Fitting a nanobody to a PadR regulator

A proline on a surface loop is the landmark of this site on the target, a bacterial transcriptional regulator of the PadR family. An asparagine lies just before it at the end of a helix, with tyrosine-bearing strands and a charged helical patch close by.

The target sequence: MNTISSDVIRGYIDTIILFLLLNGPSYGYAISKEIREKSDDKYVIKETTLYSAFSRMQKNGYIQSYAGQAENGKKRTYYTITDEGRRHYRDKCEEWVLTKDVIERFITEE

The starting binder, a nanobody of 119 residues: QVQLQESGGGLVQAGGSLRLSCAASGYAVSELNTGWYRQAPGKEREFVAAILEDGVIIYADSVKGRFTISRDNAKNTVYLQMNSLKPEDTAVYYCAATLFRGGRPTIYWGQGTQVTVSS

The predicted pose of the binder on its target:
Amino acid sequence: MNTISSDVIRGYIDTIILFLLLNGPSYGYAISKEIREKSDDKYVIKETTLYSAFSRMQKNGYIQSYAGQAENGKKRTYYTITDEGRRHYRDKCEEWVLTKDVIERFITEE
Amino acid sequence: QVQLQESGGGLVQAGGSLRLSCAASGYAVSELNTGWYRQAPGKEREFVAAILEDGVIIYADSVKGRFTISRDNAKNTVYLQMNSLKPEDTAVYYCAATLFRGGRPTIYWGQGTQVTVSS
């Protein structure tokens, strides 16, 4: 299996994006690129999925958006993580540790 | 470990200017994503401005055109020039820097410096 299924990753898309925003403000293309690279090409997020996640996380107060300007003068929408977003990220990390522990008790490799 | 020391806060009349400094130690500021945040009484801490390691600069909409962030690598310091100050800019201003190495980003906060803008 070359890539992770969307059903499996769906519950953690927001957490993955929040992780990348812990390093400071970023924008859609950079986030998409980093997701692909850090997952070793196992997860390539679709643009529609990414911007849906941005919208959801803005509504929930986990991120905010601002106009930013790159060195070449291009303007982009940048996203910053909020204190609520940092708390949510931490909670999801704890949830993942529990989820992994539970699931591994029922999965056997040959 | 990164340590951050803010300075330059104070009391100023509306329309005035202040320049905040964030002196970093422990790492070169050119390797960090560094930013300014502020917290007014009773409010959540909010983003003000950032300068990323690659030189990208980002401002919150409320300060764009009035504040200028800059970096001096020789002094290992990030500055926030605040012009045309308004009473709503009153807050404790925090410098924050992120070091991202290997698997986990680490964020470092300064102690904060008070900016008070009187009408």

Numbering runs sequentially along each chain and follows no antibody scheme. All structures and binding outcomes here were computed, and none was measured.

In the starting model, binder residues F47, A50, L52 and I58 gathered around that proline, target P25, while the backbone of binder I57, in CDR2, hydrogen-bonded to the backbone of target Q69. CDR3 lay against target F19, L22, N23 and K38, and framework residues E44 and R45 formed salt bridges with target R87 and D83. Each mutant was made from the best design so far, called the working design.

1. The V56T/I107E mutant's affinity was estimated to be far higher than the starting design's. In CDR2, threonine kept valine's contacts with target A70 and Y78. In CDR3, isoleucine had only grazed target R86, whereas glutamate settled against it in a salt bridge. Binder T98 also gained a hydrogen bond to the target N23 backbone. The charge pairing seems the likeliest explanation, though neither mutation was tested alone. This became the working design.

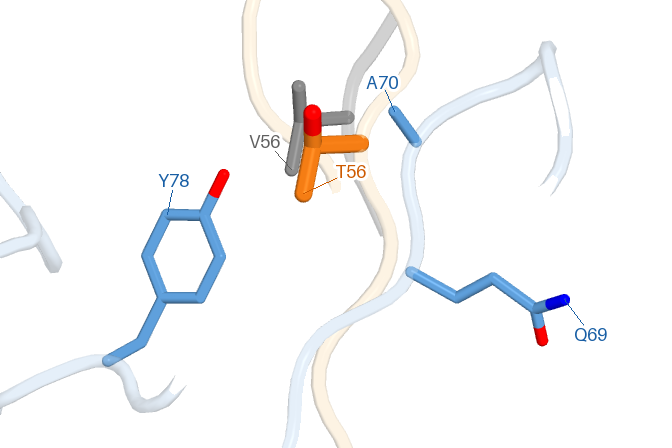
V56T beside target Q69, A70 and Y78, with the old side chain in gray, the new one in orange and target residues in blue. Only one of the repeated predictions is pictured each time, with dashes for its possible hydrogen bonds; the text counts only contacts that most of the models share.

2. The D54P/L99G mutant, built from the working design, was predicted to be much the weaker binder. Glycine in CDR3 gained a backbone hydrogen bond to target N23, but proline in CDR2 gave up a faint contact with target E71. Nearby, binder T56 left target A70 and Y78, and the backbone bond to target Q69 disappeared. Proline's rigid ring may have distorted CDR2.

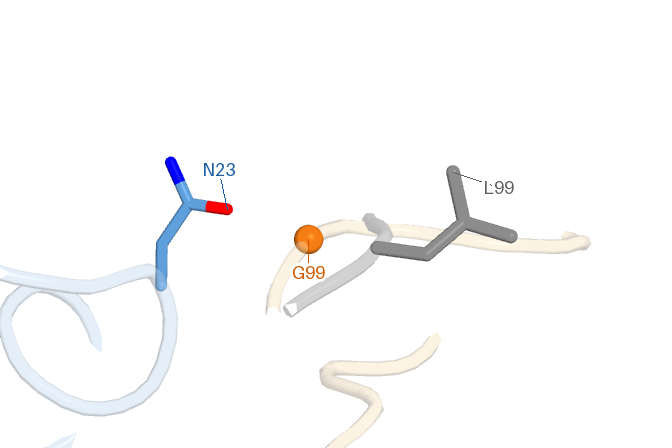
L99G next to target N23.

3. The modelled interaction of the T56S/G103R mutant kept about the strength of the working design's. Serine lost contact with target A70 but stayed against Y78 and hydrogen-bonded to it, plausibly an even trade. Arginine in CDR3 only brushed target F19, as glycine had. Neither mutation was carried forward.

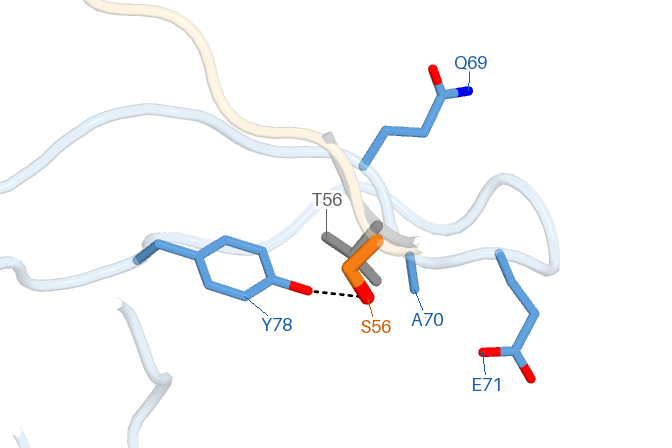
T56S among target Q69, A70, E71 and Y78.

4. The G55K/E107M mutant's estimated affinity was far below the working design's. Lysine in CDR2 made a salt bridge with target E71, which glycine had hardly reached. Methionine lost the bridge to target R86, and binder T98 lost its bond to the target N23 backbone. One salt bridge apparently could not stand in for another.

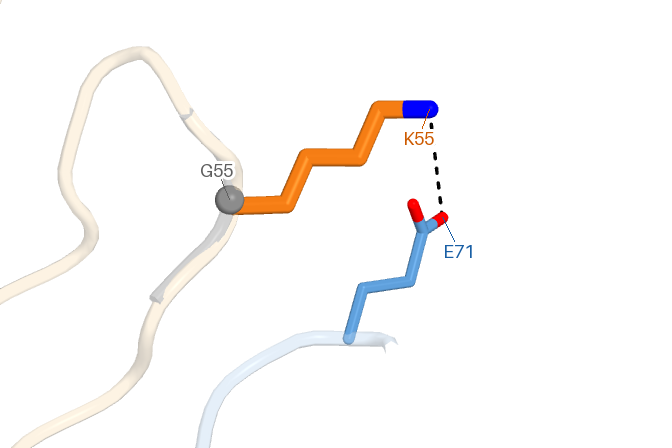
G55K beside target E71.

5. The I57Y/F100Q mutant was computed to bind about as well as the working design. Tyrosine preserved the backbone bond to target Q69 and also leaned against that residue. In CDR3, phenylalanine had rested on target F19, N23 and K38, while glutamine only skimmed the last two. Either the phenylalanine ring mattered little or the tyrosine made up for its loss. The working design stayed as it was.

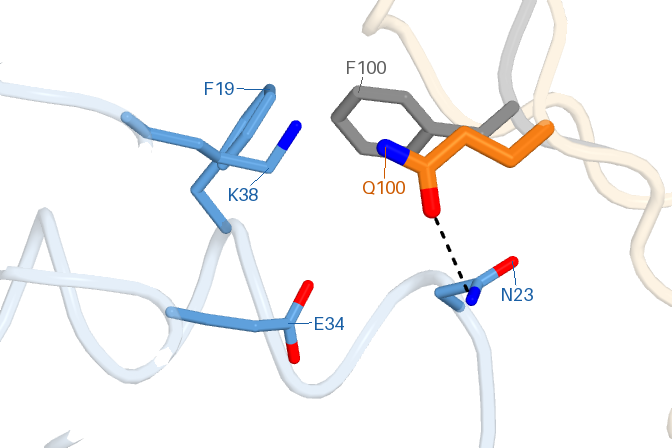
F100Q near target F19, N23, E34 and K38.

6. The G55N/E107Y mutant's predicted interaction lost a great deal of strength. Asparagine hydrogen-bonded to target E71, while tyrosine lay against target L22 instead of pairing with R86. Binder T98 again lost its bond to the target backbone. Together with the fourth mutant, this suggested that the negative charge at binder position 107 was worth more than added contact at 55.

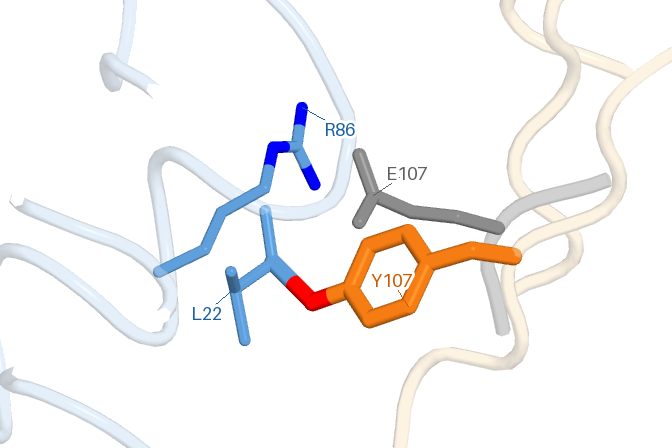
E107Y with target L22 and R86.

7. The D54Y/I58V mutant's affinity was estimated to be far lower than the working design's. The complex could not be modelled reliably, so no new contacts were available to explain it. Binder D54 had been marginal, but I58 had touched target P25, Y66, G68 and Y78. Valine is one carbon smaller and may have underfilled that space, though the tyrosine could also have been responsible.

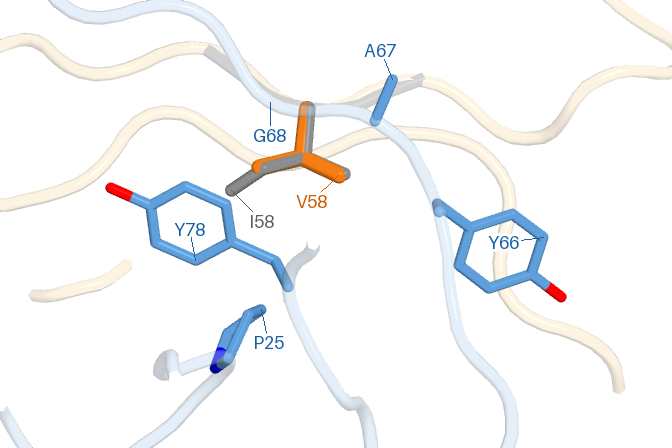
I58V laid onto the earlier design's pose, among target P25, Y66, A67, G68 and Y78.

8. Built from the working design, the T56F/F100Y mutant was predicted to be a far weaker binder. Phenylalanine reached beyond threonine's partners to target G68, Q69, K74 and R76, and tyrosine hydrogen-bonded to target K38 while leaving F19. However, binder I58 lost target G68, and binder T98 lost its bond to the target N23 backbone. The larger side chains may have made their contacts at their neighbours' expense.

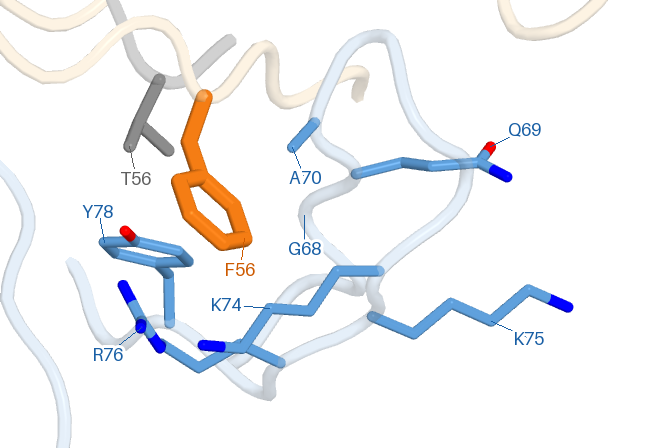
T56F among target G68, Q69, A70, K74, K75, R76 and Y78.

9. The modelled interaction of the I57L/E107M mutant weakened sharply. Leucine kept the bond to target Q69, which uses only backbone atoms. Methionine made just glancing contact with target L22 and R86, and binder F100 came away from target F19 and N23. The missing salt bridge was again the likeliest cause, since an uncharged side chain cannot pair with arginine as glutamate does.

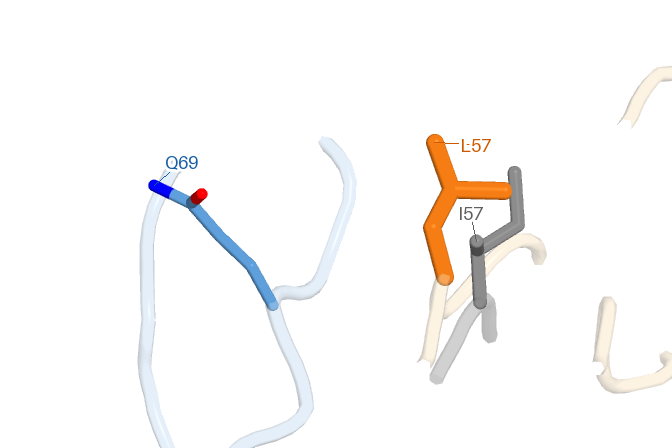
I57L next to target Q69.

10. The I58S/E107S mutant's estimated affinity fell far below the working design's. Its placement on the target was too uncertain for contacts to be read. The two small polar side chains removed both the hydrophobic bulk beside target P25 and the charge facing target R86, and either loss might have been enough.

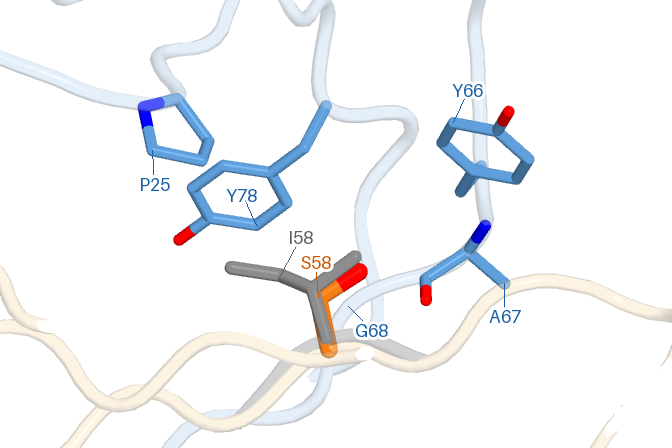
I58S laid onto the earlier design's pose, with target P25, Y66, A67, G68 and Y78.

11. The I58Y/P105I mutant was computed to bind much more weakly than the working design. It too lacked a trustworthy model of the complex. Tyrosine may have been too large for the space isoleucine had filled between the target's loop and strands. In CDR3, the other mutation removed a proline that had rested on target F19 and L22 and perhaps helped shape the loop.

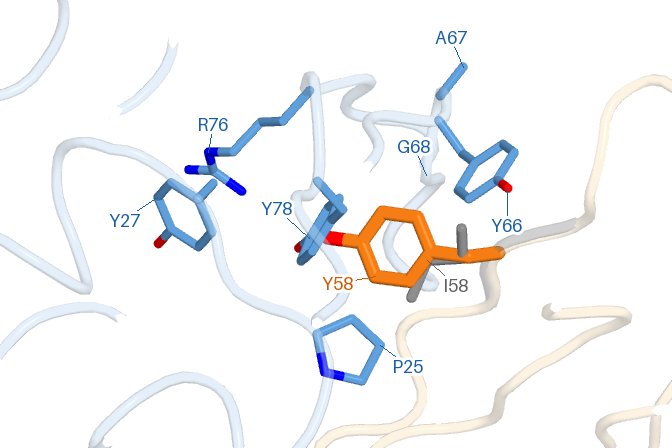
I58Y laid onto the earlier design's pose, among target residues including P25, Y27, Y66 and Y78.

12. The L52Y/F100W mutant's predicted interaction was far weaker than the working design's. Binder L52, in CDR2, had lain against target P25 and Y78, and binder F100 against target F19, N23 and K38. Both replacements were bulkier, so crowding is plausible, but no dependable binding arrangement emerged to show it.

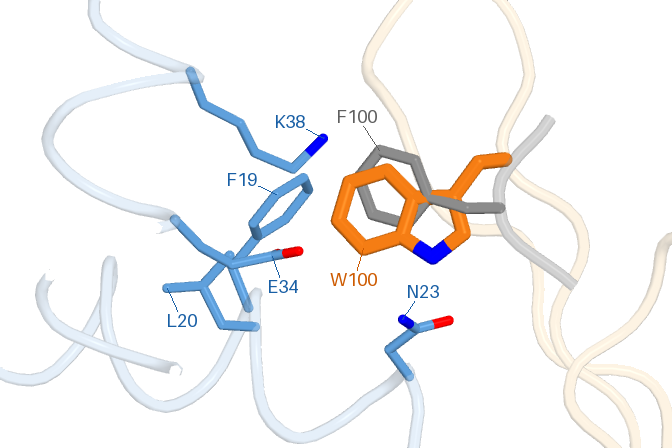
F100W near target F19, L20, N23, E34 and K38.

13. The T56R/F100A mutant's affinity was estimated to be much lower than the working design's. Arginine left target A70 and Y78 for a salt bridge with target E34, and alanine offered only a backbone hydrogen bond to target K38. The binder shifted on the target, and although its F47 gained contact with target P25, I57 lost its bond to target Q69 and I58 lost target G68. The new charge pair may have drawn CDR2 off the strand.

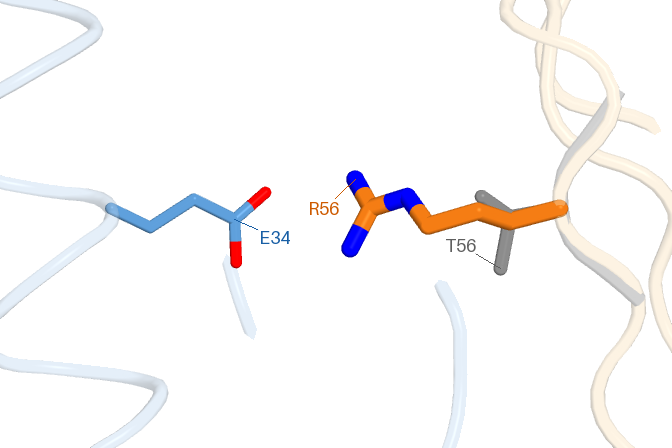
T56R beside target E34, with the old binder laid onto the new pose.

14. The I58Y/L99T mutant was predicted to be much the weaker binder. As in the eleventh mutant, the binder could not be placed with any certainty. This time the accompanying mutation replaced a leucine that had scarcely met target N23, which strengthened the suspicion that tyrosine did not fit at binder position 58.

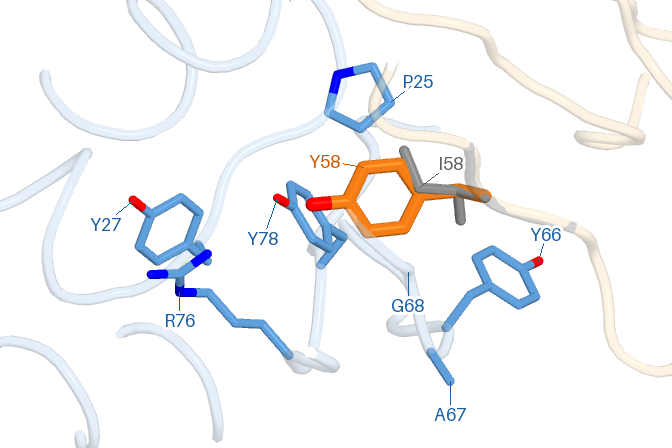
I58Y laid onto the earlier design's pose, with target P25, Y27, Y66, A67, G68, R76 and Y78.

15. The modelled interaction of the L52Q/F100Y mutant lost much of the working design's strength. Glutamine exchanged leucine's packing against target P25 and Y78 for a hydrogen bond to the P25 backbone. Tyrosine again bonded to target K38 and left F19, while binder T98 moved its bond from the backbone of target N23 to that of L22. The new polar contacts apparently did not repay the lost hydrophobic ones.

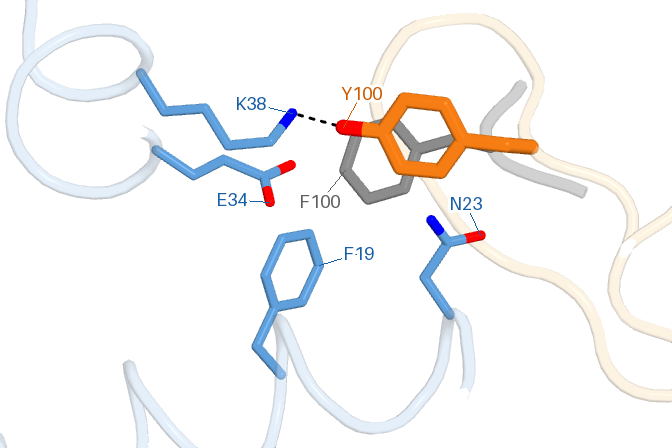
F100Y near target F19, N23, E34 and K38.

16. The T98S/F100M mutant's affinity was estimated to be higher than the working design's. Serine gave up one of threonine's hydrogen bonds to target N23 but bonded to the backbones of both N23 and G24. Methionine left target F19 and K38 and stayed against N23, which now also bonded to the backbones of binder L99 and M100. Binder G103 gained a backbone bond to target K38, and binder E107 reached target L22. The slimmer side chains may together have let CDR3 settle closer. Both mutations joined V56T and I107E in the working design.

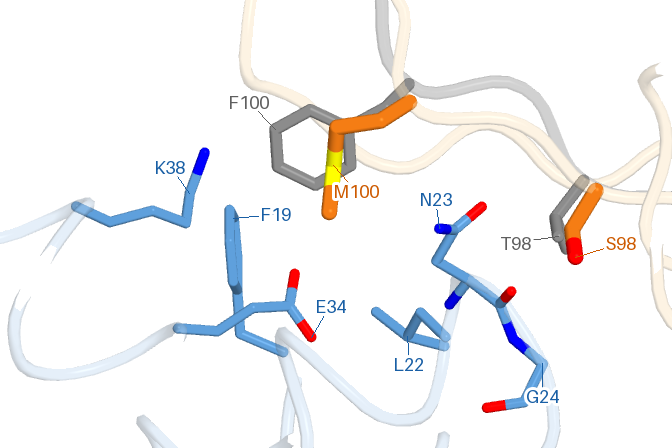
T98S and F100M among target F19, L22, N23, G24, E34 and K38.

17. Built from the new working design, the I58T/M100T mutant was predicted to bind far more weakly. Threonine at 58 kept only target Y78, losing P25, Y66 and G68, and its neighbours L52, I57 and A60 each lost a contact too, although binder A50 met target P25. Threonine at 100 hydrogen-bonded to target N23 without methionine's packing. The broad loosening around CDR2 suggested that position 58 needed a larger, less polar side chain.

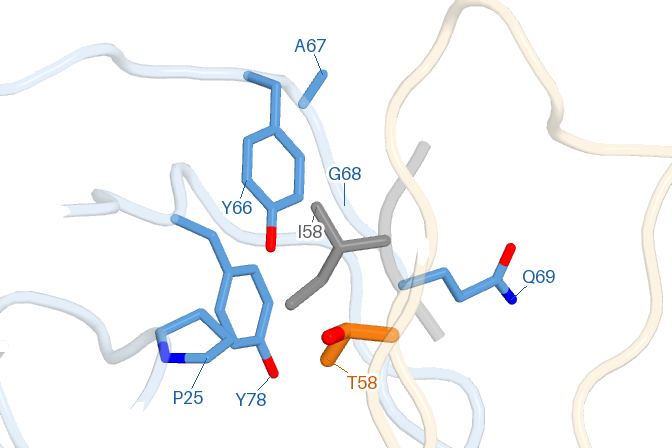
I58T among target P25, Y66, A67, G68, Q69 and Y78.

18. The L52N/L99R mutant's computed interaction lost strength against the working design. Like glutamine before it, asparagine bonded to the target P25 backbone but gave up leucine's contacts with P25 and Y78. Arginine simply kept the backbone bond to target N23. Binder A50 gained contact with target P25, and binder R45 no longer sat near the like-charged target R86, so the lost leucine seemed the most probable cost.

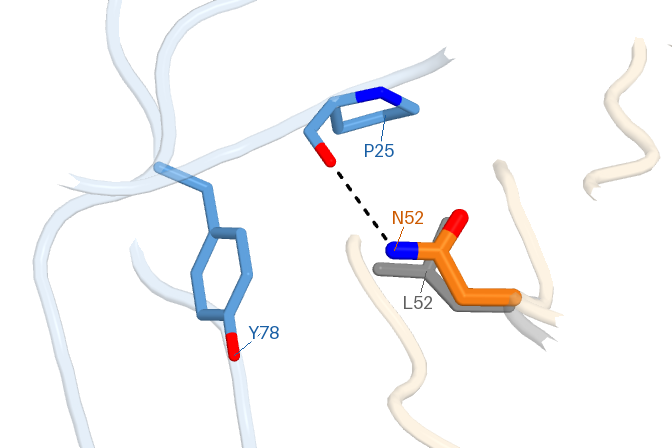
L52N beside target P25 and Y78.

19. The G55Y/I57P mutant's affinity was estimated to be far lower than the working design's. Neither new residue held a lasting contact with the target. Proline lacks a backbone amide hydrogen and restricts the chain's shape, either of which could explain the loss of the bond to target Q69. Binder T56 also left target A70, and I58 left target Y66 and G68. A new bond from binder K64 to the target A67 backbone evidently did not compensate.

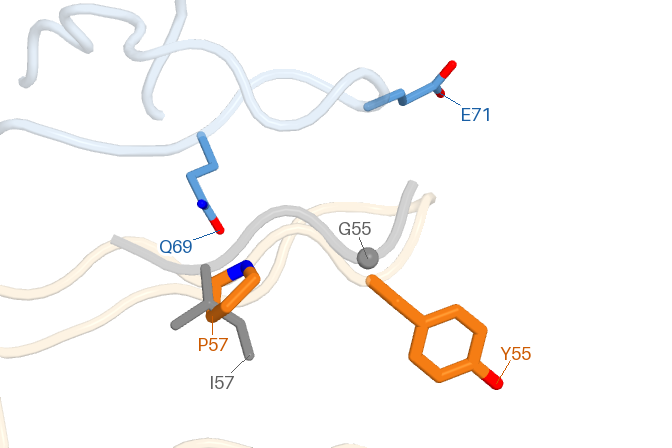
I57P and G55Y near target Q69 and E71.

The best design overall was the sixteenth mutant, carrying V56T, T98S, F100M and I107E. It was predicted to bind far better than the starting nanobody, and its interface was modelled with confidence.

Its sequence: QVQLQESGGGLVQAGGSLRLSCAASGYAVSELNTGWYRQAPGKEREFVAAILEDGTIIYADSVKGRFTISRDNAKNTVYLQMNSLKPEDTAVYYCAASLMRGGRPTEYWGQGTQVTVSS

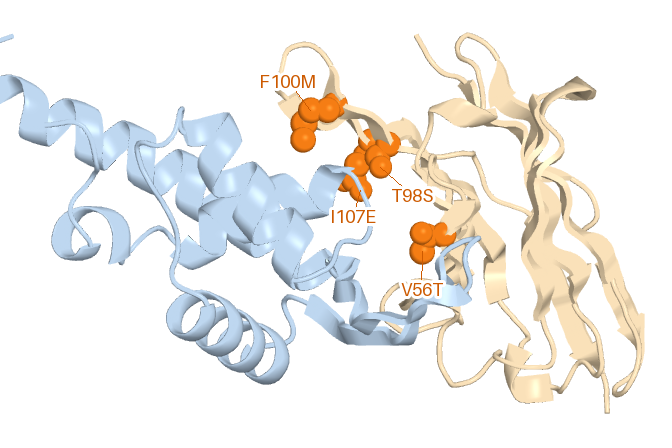
The whole final complex, with the target in pale blue, the binder in pale orange and the side chains that differ from the start as orange spheres.

Because the mutations came in pairs, what this target wants at any one position remains an inference. In CDR2, the predictions favored medium-sized hydrophobic side chains, leucine at 52 and isoleucine at 58, against target P25 and Y78. They favored a small threonine or serine at binder position 56, and a residue at 57 that preserves the backbone bond to target Q69.

In CDR3, the predictions favored glutamate at 107, facing target R86, and serine at 98 together with methionine at 100, with the loop's backbone hydrogen-bonding to target N23. The framework salt bridges to target D83 and R87 were present in the final model, but those binder residues were never varied.

The predictions argued against proline in CDR2, polar or aromatic replacements at 52 and 58, a smaller side chain at 58, large ones at 56, tyrosine or tryptophan at 100, and loss of the charge at 107. They favored keeping the central contacts intact over reaching for new ones at target E34 or E71.